Redesigning a nanobody against ribosomal protein uL29

Our target was uL29, a protein of the large subunit of the bacterial ribosome, with this sequence: MKAMKVEDIRKLAAEEIRTKIADARDEIMKLRFQQVTGQLTDPSRLKVLRRDIARMETILRETERAAMEGAK

Our starting binder was a nanobody of 125 residues: QVQLVESGGGSVQAGGSLRLSCVASGDTFSIELYGWFRQAPGKEREGVAALNTASGKTYYADSVKGRFTVSLDNAKNTVYLQMNSLKPEDTALYYCAALVDYDGLGASDDWHWYWGQGTQVTVSA

Residues are numbered sequentially along each chain, not by an antibody scheme. Every structure and effect here was computed rather than measured, with each outcome resting on how a structure prediction model rated the interface.

The site lay on a helical surface of the target. Its Met29, Phe33 and Val36 formed a hydrophobic patch, covered by the binder's Leu33, Phe37, Ala50, Trp113 and Trp115. Nearby, the target's Asp26 drew polar contacts from Asn52, Ser55, Lys57 and Tyr59 in the binder's second binding loop, CDR2. From the third loop, CDR3, Leu99 and Trp111 rested against the target's Arg32. Each step made one or more swaps in the best binder so far, which we will call the incumbent.

The first step changed leucine 33 to methionine, serine 55 to glycine and lysine 57 to tyrosine. Together they seemed to diminish predicted affinity. Leu33 had rested on the target's Met29 and Phe33, while Ser55 and Lys57 had held its Asp26 by a hydrogen bond and a salt bridge. The variant could not be placed with confidence, but taking two partners from that aspartate was a plausible cost.

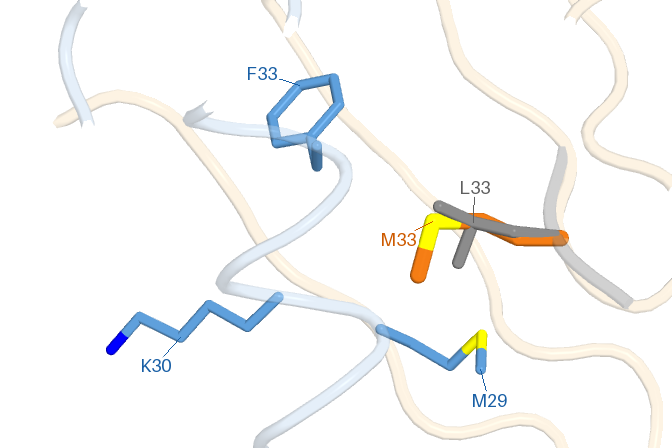
Leucine 33 to methionine, overlaid on the earlier pose, with the old side chain gray, the new one orange, and the target's Met29, Lys30 and Phe33 blue. In every panel, a dashed line is a polar contact in that particular model; the text goes by what most predictions agree on, which may be fewer bonds.

When we changed tyrosine 59 to aspartate, leucine 105 to tryptophan and aspartate 109 to glutamate, binding was predicted to be poorer. Of the three, only Tyr59 had been well engaged, bonding to the backbone of the target's Asp26 and lying against Met29 and Lys30. No reliable pose emerged. Perhaps a short acid near Asp26 was a poor substitute for that ring.

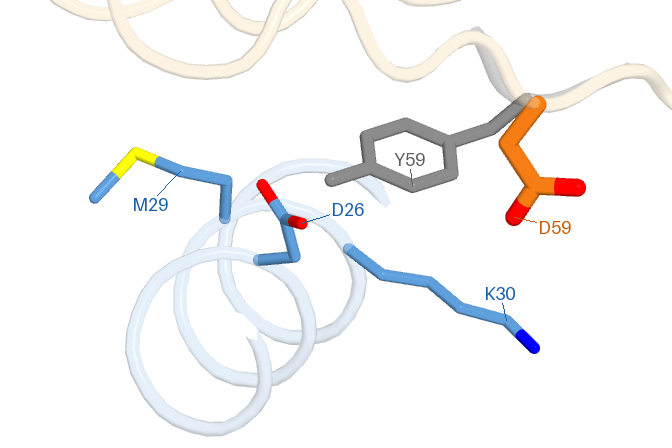
Tyrosine 59 to aspartate, overlaid on the earlier pose beside the target's Asp26, Met29 and Lys30.

Next we assessed glutamate 32 to arginine with serine 55 to arginine. The binder outperformed the incumbent in the prediction, and both swaps were kept. Its residue 32 only grazed the target's Met29, before and after. But where Ser55 had bonded to the target's Asp26, the longer, positive Arg55 formed salt bridges with both Asp23 and Asp26, lay against Ala22 and bonded to its backbone. That made it the likelier contributor, although the swaps were not separated. In CDR3, the backbones of Leu105 and Ala107 gained hydrogen bonds to the target's Arg25 and Arg50 respectively, and Asp109 gained a salt bridge to the target's Arg32.

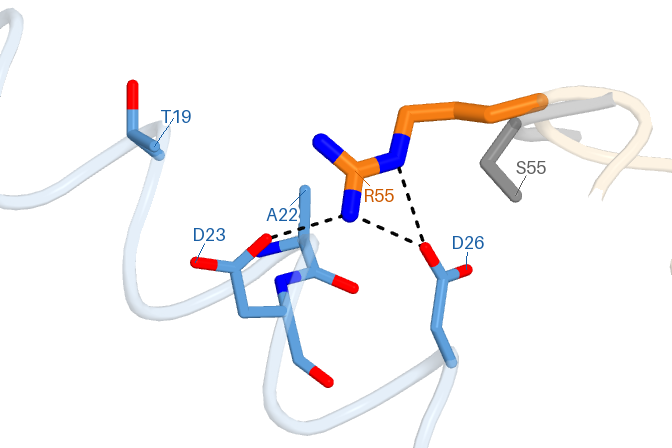
Serine 55 to arginine, with the target's Thr19, Ala22, Asp23 and Asp26.

With tyrosine 59 to histidine, leucine 105 to lysine and glycine 106 to histidine, the modelled binder appeared to bind less tightly. His59 lost the tyrosine's bond to the target's Asp26 backbone and scarcely reached Lys30. Lys105 lost the bond to the target's Arg25, possibly because like charges repel. His106 did settle against that arginine, apparently without making up the difference.

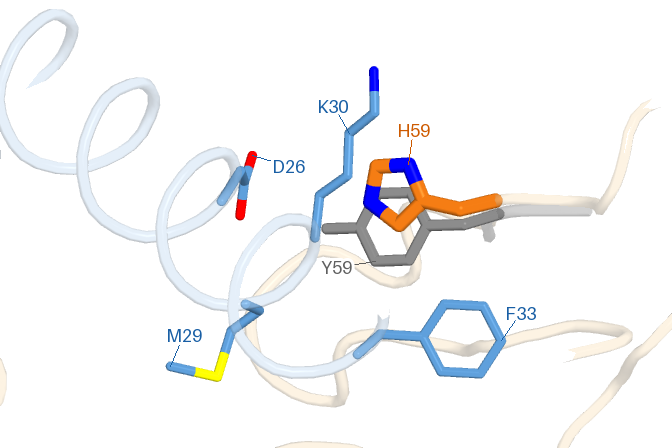
Tyrosine 59 to histidine, with the target's Asp26, Met29, Lys30 and Phe33.

Tyrosine 59 to asparagine, on its own, seemed to lower predicted affinity. Asn59 still touched the target's Lys30 but made no bond to the Asp26 backbone, and the binder's Ala107 let go of the target's Arg50. A shorter side chain here may have changed how the whole nanobody sat.

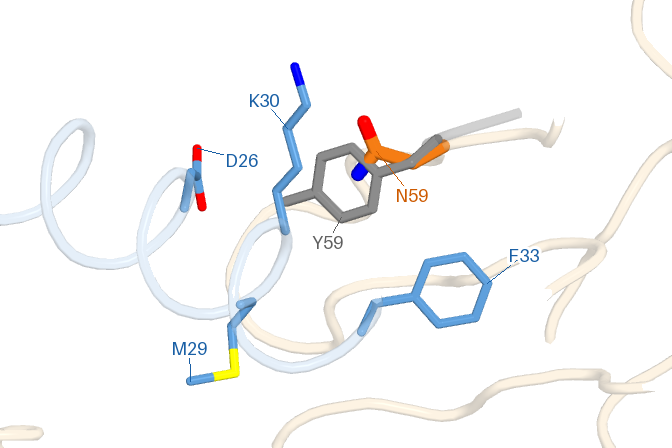
Tyrosine 59 to asparagine, with the target's Asp26, Met29, Lys30 and Phe33.

When we changed leucine 99 to valine and aspartate 109 to phenylalanine, binding was expected to be far poorer. Leu99 had leaned on the target's Arg32, and Asp109 had formed salt bridges with that arginine and the target's Arg50. There was no trustworthy new pose, but shortening one side chain and removing the other's charge probably left those arginines poorly partnered.

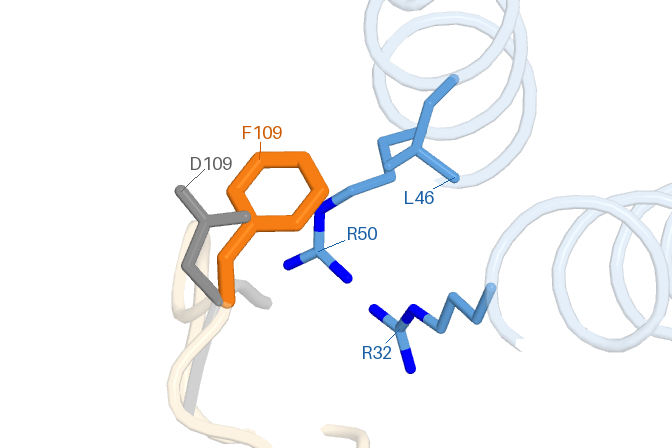
Aspartate 109 to phenylalanine, with the target's Arg32, Leu46 and Arg50.

We then assessed leucine 33 to phenylalanine with leucine 105 to valine. In the prediction, this binder fell far short of the incumbent, and its placement was uncertain. Leu33 had fitted against the target's Met29 and Phe33, where a rigid ring may have been too bulky. Valine, which branches close to the backbone, might also have disturbed the bond from residue 105 to the target's Arg25.

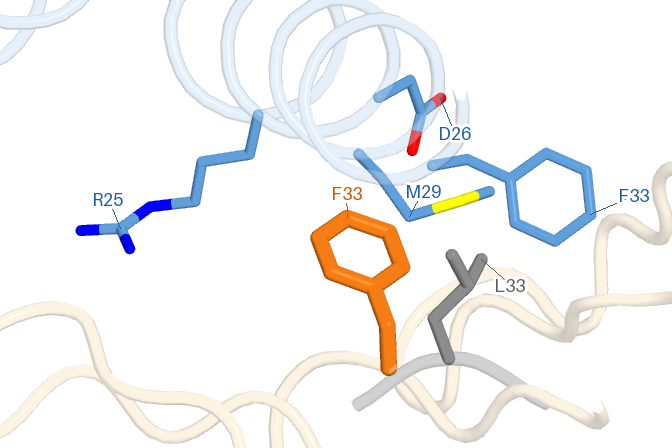
Leucine 33 to phenylalanine, with the target's Arg25, Asp26, Met29 and Phe33.

With alanine 50 to threonine, leucine 105 to tyrosine and tryptophan 113 to glycine, the binder was predicted to bind much less tightly. The old residues had met the target's Phe33, Arg25 and Val36, in that order. Removing the tryptophan ring presumably uncovered part of the hydrophobic patch, though three swaps and no dependable pose left the cause open.

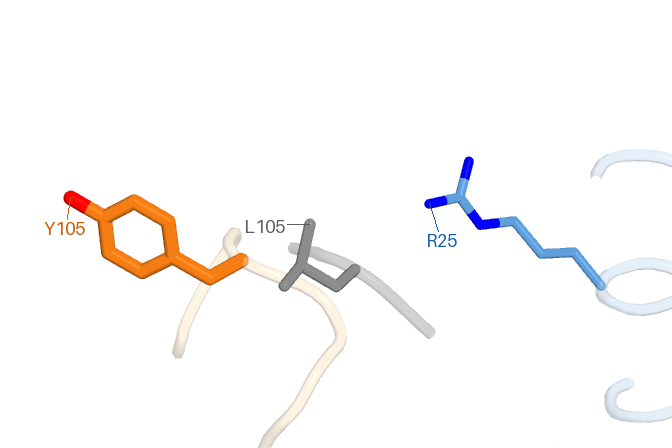
Leucine 105 to tyrosine, overlaid on the earlier pose beside the target's Arg25.

The next step combined alanine 50 to proline, lysine 57 to asparagine and tyrosine 59 to phenylalanine, and it seemed to cut predicted affinity sharply. Ala50 had touched the target's Phe33, Lys57 its Asp26, and Tyr59 both Asp26 and Lys30. The model found no convincing arrangement. Proline may have strained the backbone, while the other swaps removed a positive charge and a hydroxyl near the aspartate.

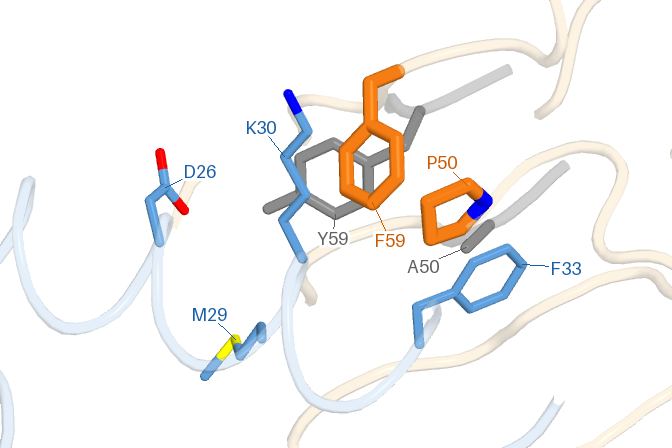
Tyrosine 59 to phenylalanine and alanine 50 to proline, with the target's Asp26, Met29, Lys30 and Phe33.

When we changed alanine 107 to isoleucine, predicted binding was comparable, so the incumbent stayed. The side chain traded contact with the target's Arg50 for contact with its Ile53, while the backbone bond to Arg50 survived. A residue that bonds through its backbone can often tolerate a new side chain, and that may have happened here.

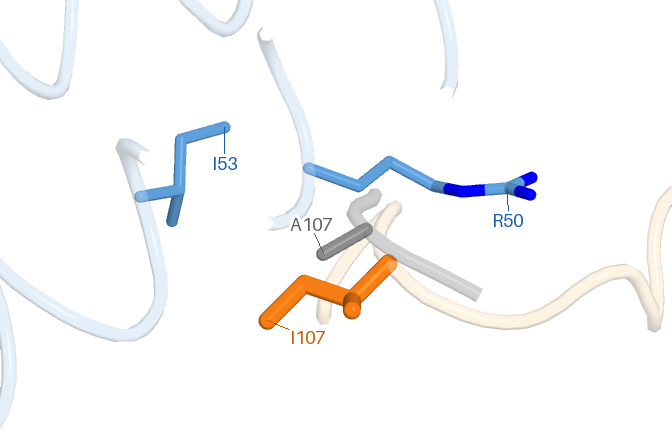
Alanine 107 to isoleucine, with the target's Arg50 and Ile53.

We assessed alanine 50 to asparagine with serine 108 to histidine. The modelled binder performed like the incumbent, and neither swap was kept. Asn50 still lay against the target's Phe33, and His108, like the serine, only brushed the target. Elsewhere, the binder's Arg32 and Trp113 picked up the target's Met29 and Phe33 respectively, while Tyr59 lost its hold on the target's Asp26 and Lys30. Gains and losses may have cancelled.

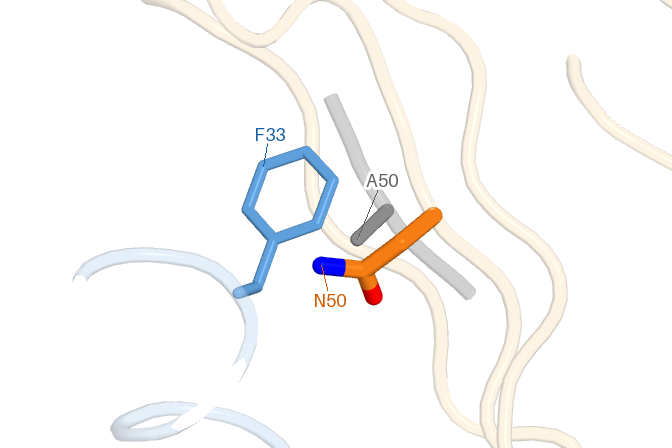
Alanine 50 to asparagine, with the target's Phe33.

With serine 108 to proline, the binder appeared to bind less tightly in the model. The proline itself made more contact than the serine, lying against the target's Ile28 and bonding through its backbone to the target's Arg32. The binder's Arg55, Trp111 and Trp113 gained contacts too. However, its Leu33 left the target's Phe33, and Leu105 and Ala107 lost their backbone bonds to the target's Arg25 and Arg50. Proline probably reshaped the loop at a cost greater than those gains.

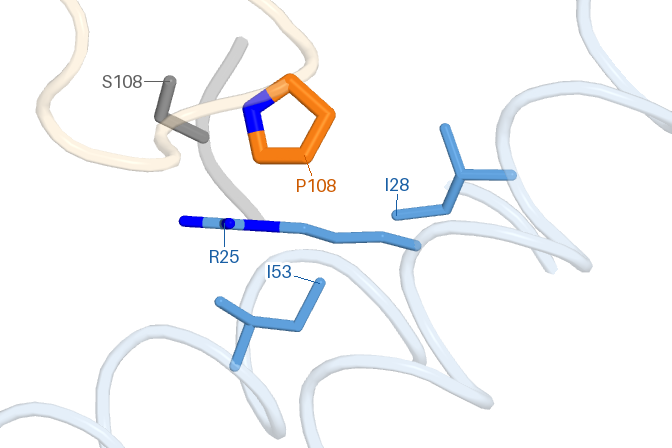
Serine 108 to proline, with the old binder overlaid on the new pose beside the target's Arg25, Ile28 and Ile53.

Asparagine 52 to isoleucine seemed to enhance predicted affinity, and this variant became the incumbent. Asn52 had hydrogen bonded to the target's Asp26 and touched Met29. Ile52 nestled against both, and the binder's Trp113 gained contact with the target's Phe33. The asparagine's bond was gone, as were those from the binder's Tyr59, Leu105 and Ala107. Better hydrophobic packing apparently outweighed them, so lost hydrogen bonds alone were no sure guide to an outcome.

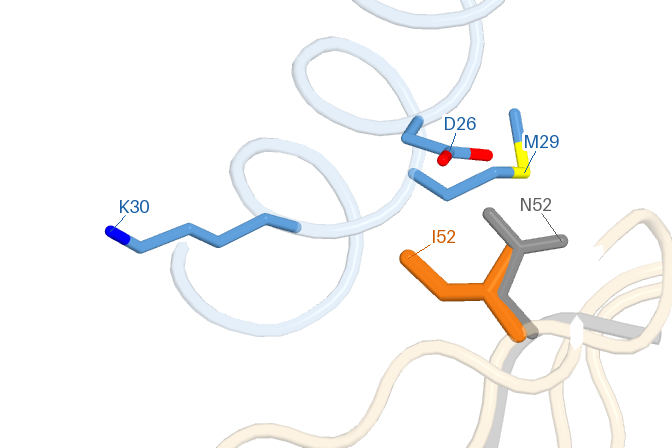
Asparagine 52 to isoleucine, with the target's Asp26, Met29 and Lys30.

When we changed leucine 33 to valine, alanine 50 to glycine and tyrosine 59 to aspartate, binding was predicted to be far poorer. The original residues had together covered the target's Met29, Phe33 and Lys30, and every replacement was smaller. Hollowing out that packing was a reasonable explanation, but there was no credible pose to check it against.

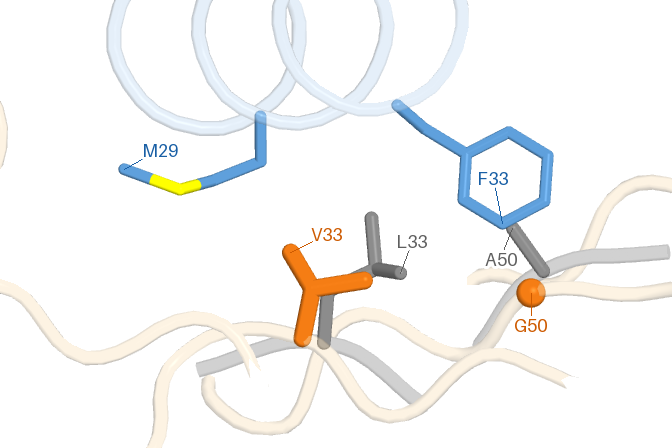
Leucine 33 to valine and alanine 50 to glycine, with the target's Met29 and Phe33.

We assessed glycine 106 to proline, serine 108 to tyrosine and tryptophan 111 to leucine. The binder was computed to outperform the incumbent, and all three were carried forward. Gly106 had hardly met the target, whereas Pro106 made a backbone bond to the target's Arg25 and rested on its Glu57. Ser108 had lacked any steady contact, whereas Tyr108 hydrogen bonded to the target's Arg25 and lay across Arg25, Ile28 and Met29. Leu111 kept the tryptophan's contact with the target's Arg32 and added Met29. Tyrosine's ring and hydroxyl plausibly suited this partly greasy, partly charged surface, but the credit belonged to the group.

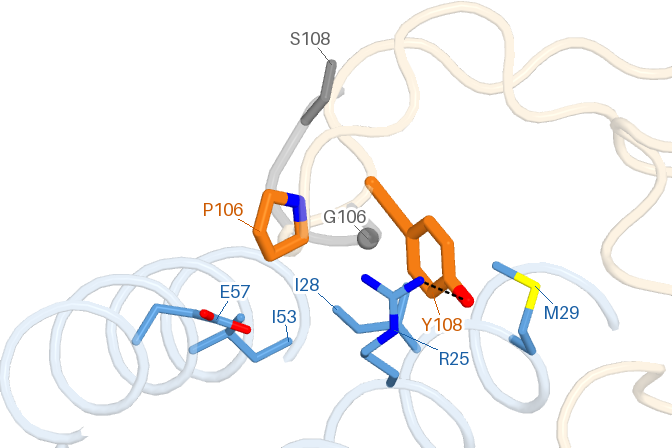
Glycine 106 to proline and serine 108 to tyrosine, with the old binder overlaid on the new pose beside the target's Arg25, Ile28, Met29, Ile53 and Glu57.

With arginine 55 to tyrosine, the modelled binder appeared to bind far less tightly, and the swap was dropped. Arg55 had engaged the target's Ala22, Asp23 and Asp26, and without it no secure pose was found. A neutral tyrosine cannot form salt bridges, so this single swap suggested that the design relied on a positive charge reaching those aspartates.

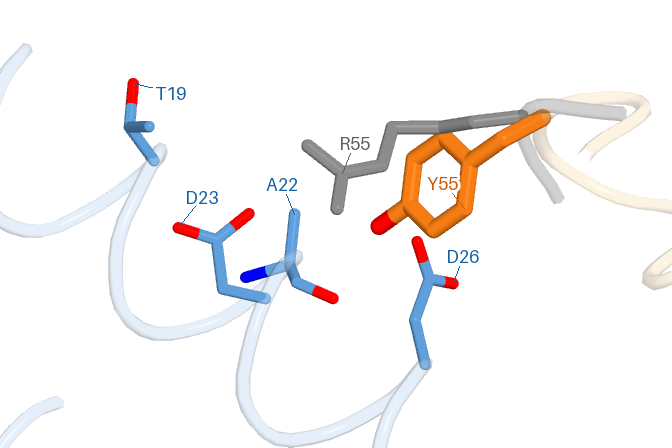
Arginine 55 to tyrosine, overlaid on the earlier pose beside the target's Thr19, Ala22, Asp23 and Asp26.

The best design overall therefore carried six swaps: glutamate 32 to arginine, asparagine 52 to isoleucine, serine 55 to arginine, glycine 106 to proline, serine 108 to tyrosine and tryptophan 111 to leucine. Its interface was modelled with confidence, and it was predicted to bind far better than the starting nanobody.

Its sequence was: QVQLVESGGGSVQAGGSLRLSCVASGDTFSIRLYGWFRQAPGKEREGVAALITARGKTYYADSVKGRFTVSLDNAKNTVYLQMNSLKPEDTALYYCAALVDYDGLPAYDDLHWYWGQGTQVTVSA

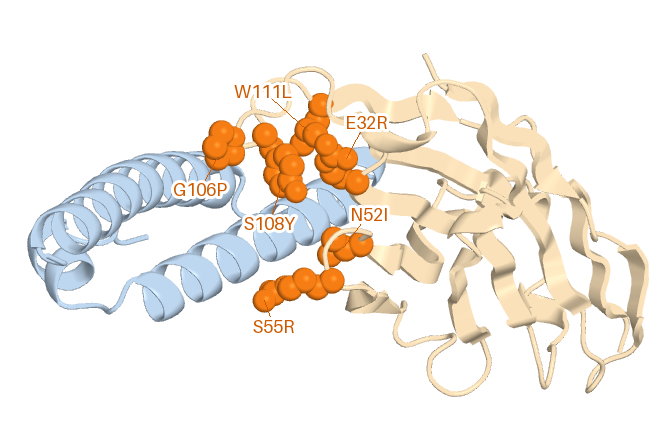
The whole final complex, with the target pale blue, the binder pale orange, and the side chains that differ from the start as orange spheres.

So what did this target want from a binder? At its acidic Asp23 and Asp26, the predictions favored a long, positive arginine at binder position 55, with Lys57 alongside. At 52 they preferred hydrophobic isoleucine to asparagine, and at 59 they favored keeping tyrosine against the target's Lys30. The preferences at 52, 55 and 59 were the clearest, because single swaps tested each.

Over the target's Met29, Phe33 and Val36, the predictions favored a close hydrophobic cover from the binder's Leu33, Phe37, Ala50, Trp113 and Trp115. In CDR3 they favored Pro106, Tyr108 and Leu111 as a set, spread over the target's Arg25, Ile28, Met29 and Arg32. Position 107 accepted alanine or isoleucine, and its backbone bond to the target's Arg50 was present again in the final design. The binder's Arg32 had no demonstrated value of its own and ended up near a like charge, the target's Arg25.

The predictions argued directly against tyrosine at 55, asparagine at 59 and proline at 108. More tentatively, because those swaps came in groups, they argued against replacing Leu33 or Leu105, stripping the ring from Trp113, or removing the negative charge of Asp109.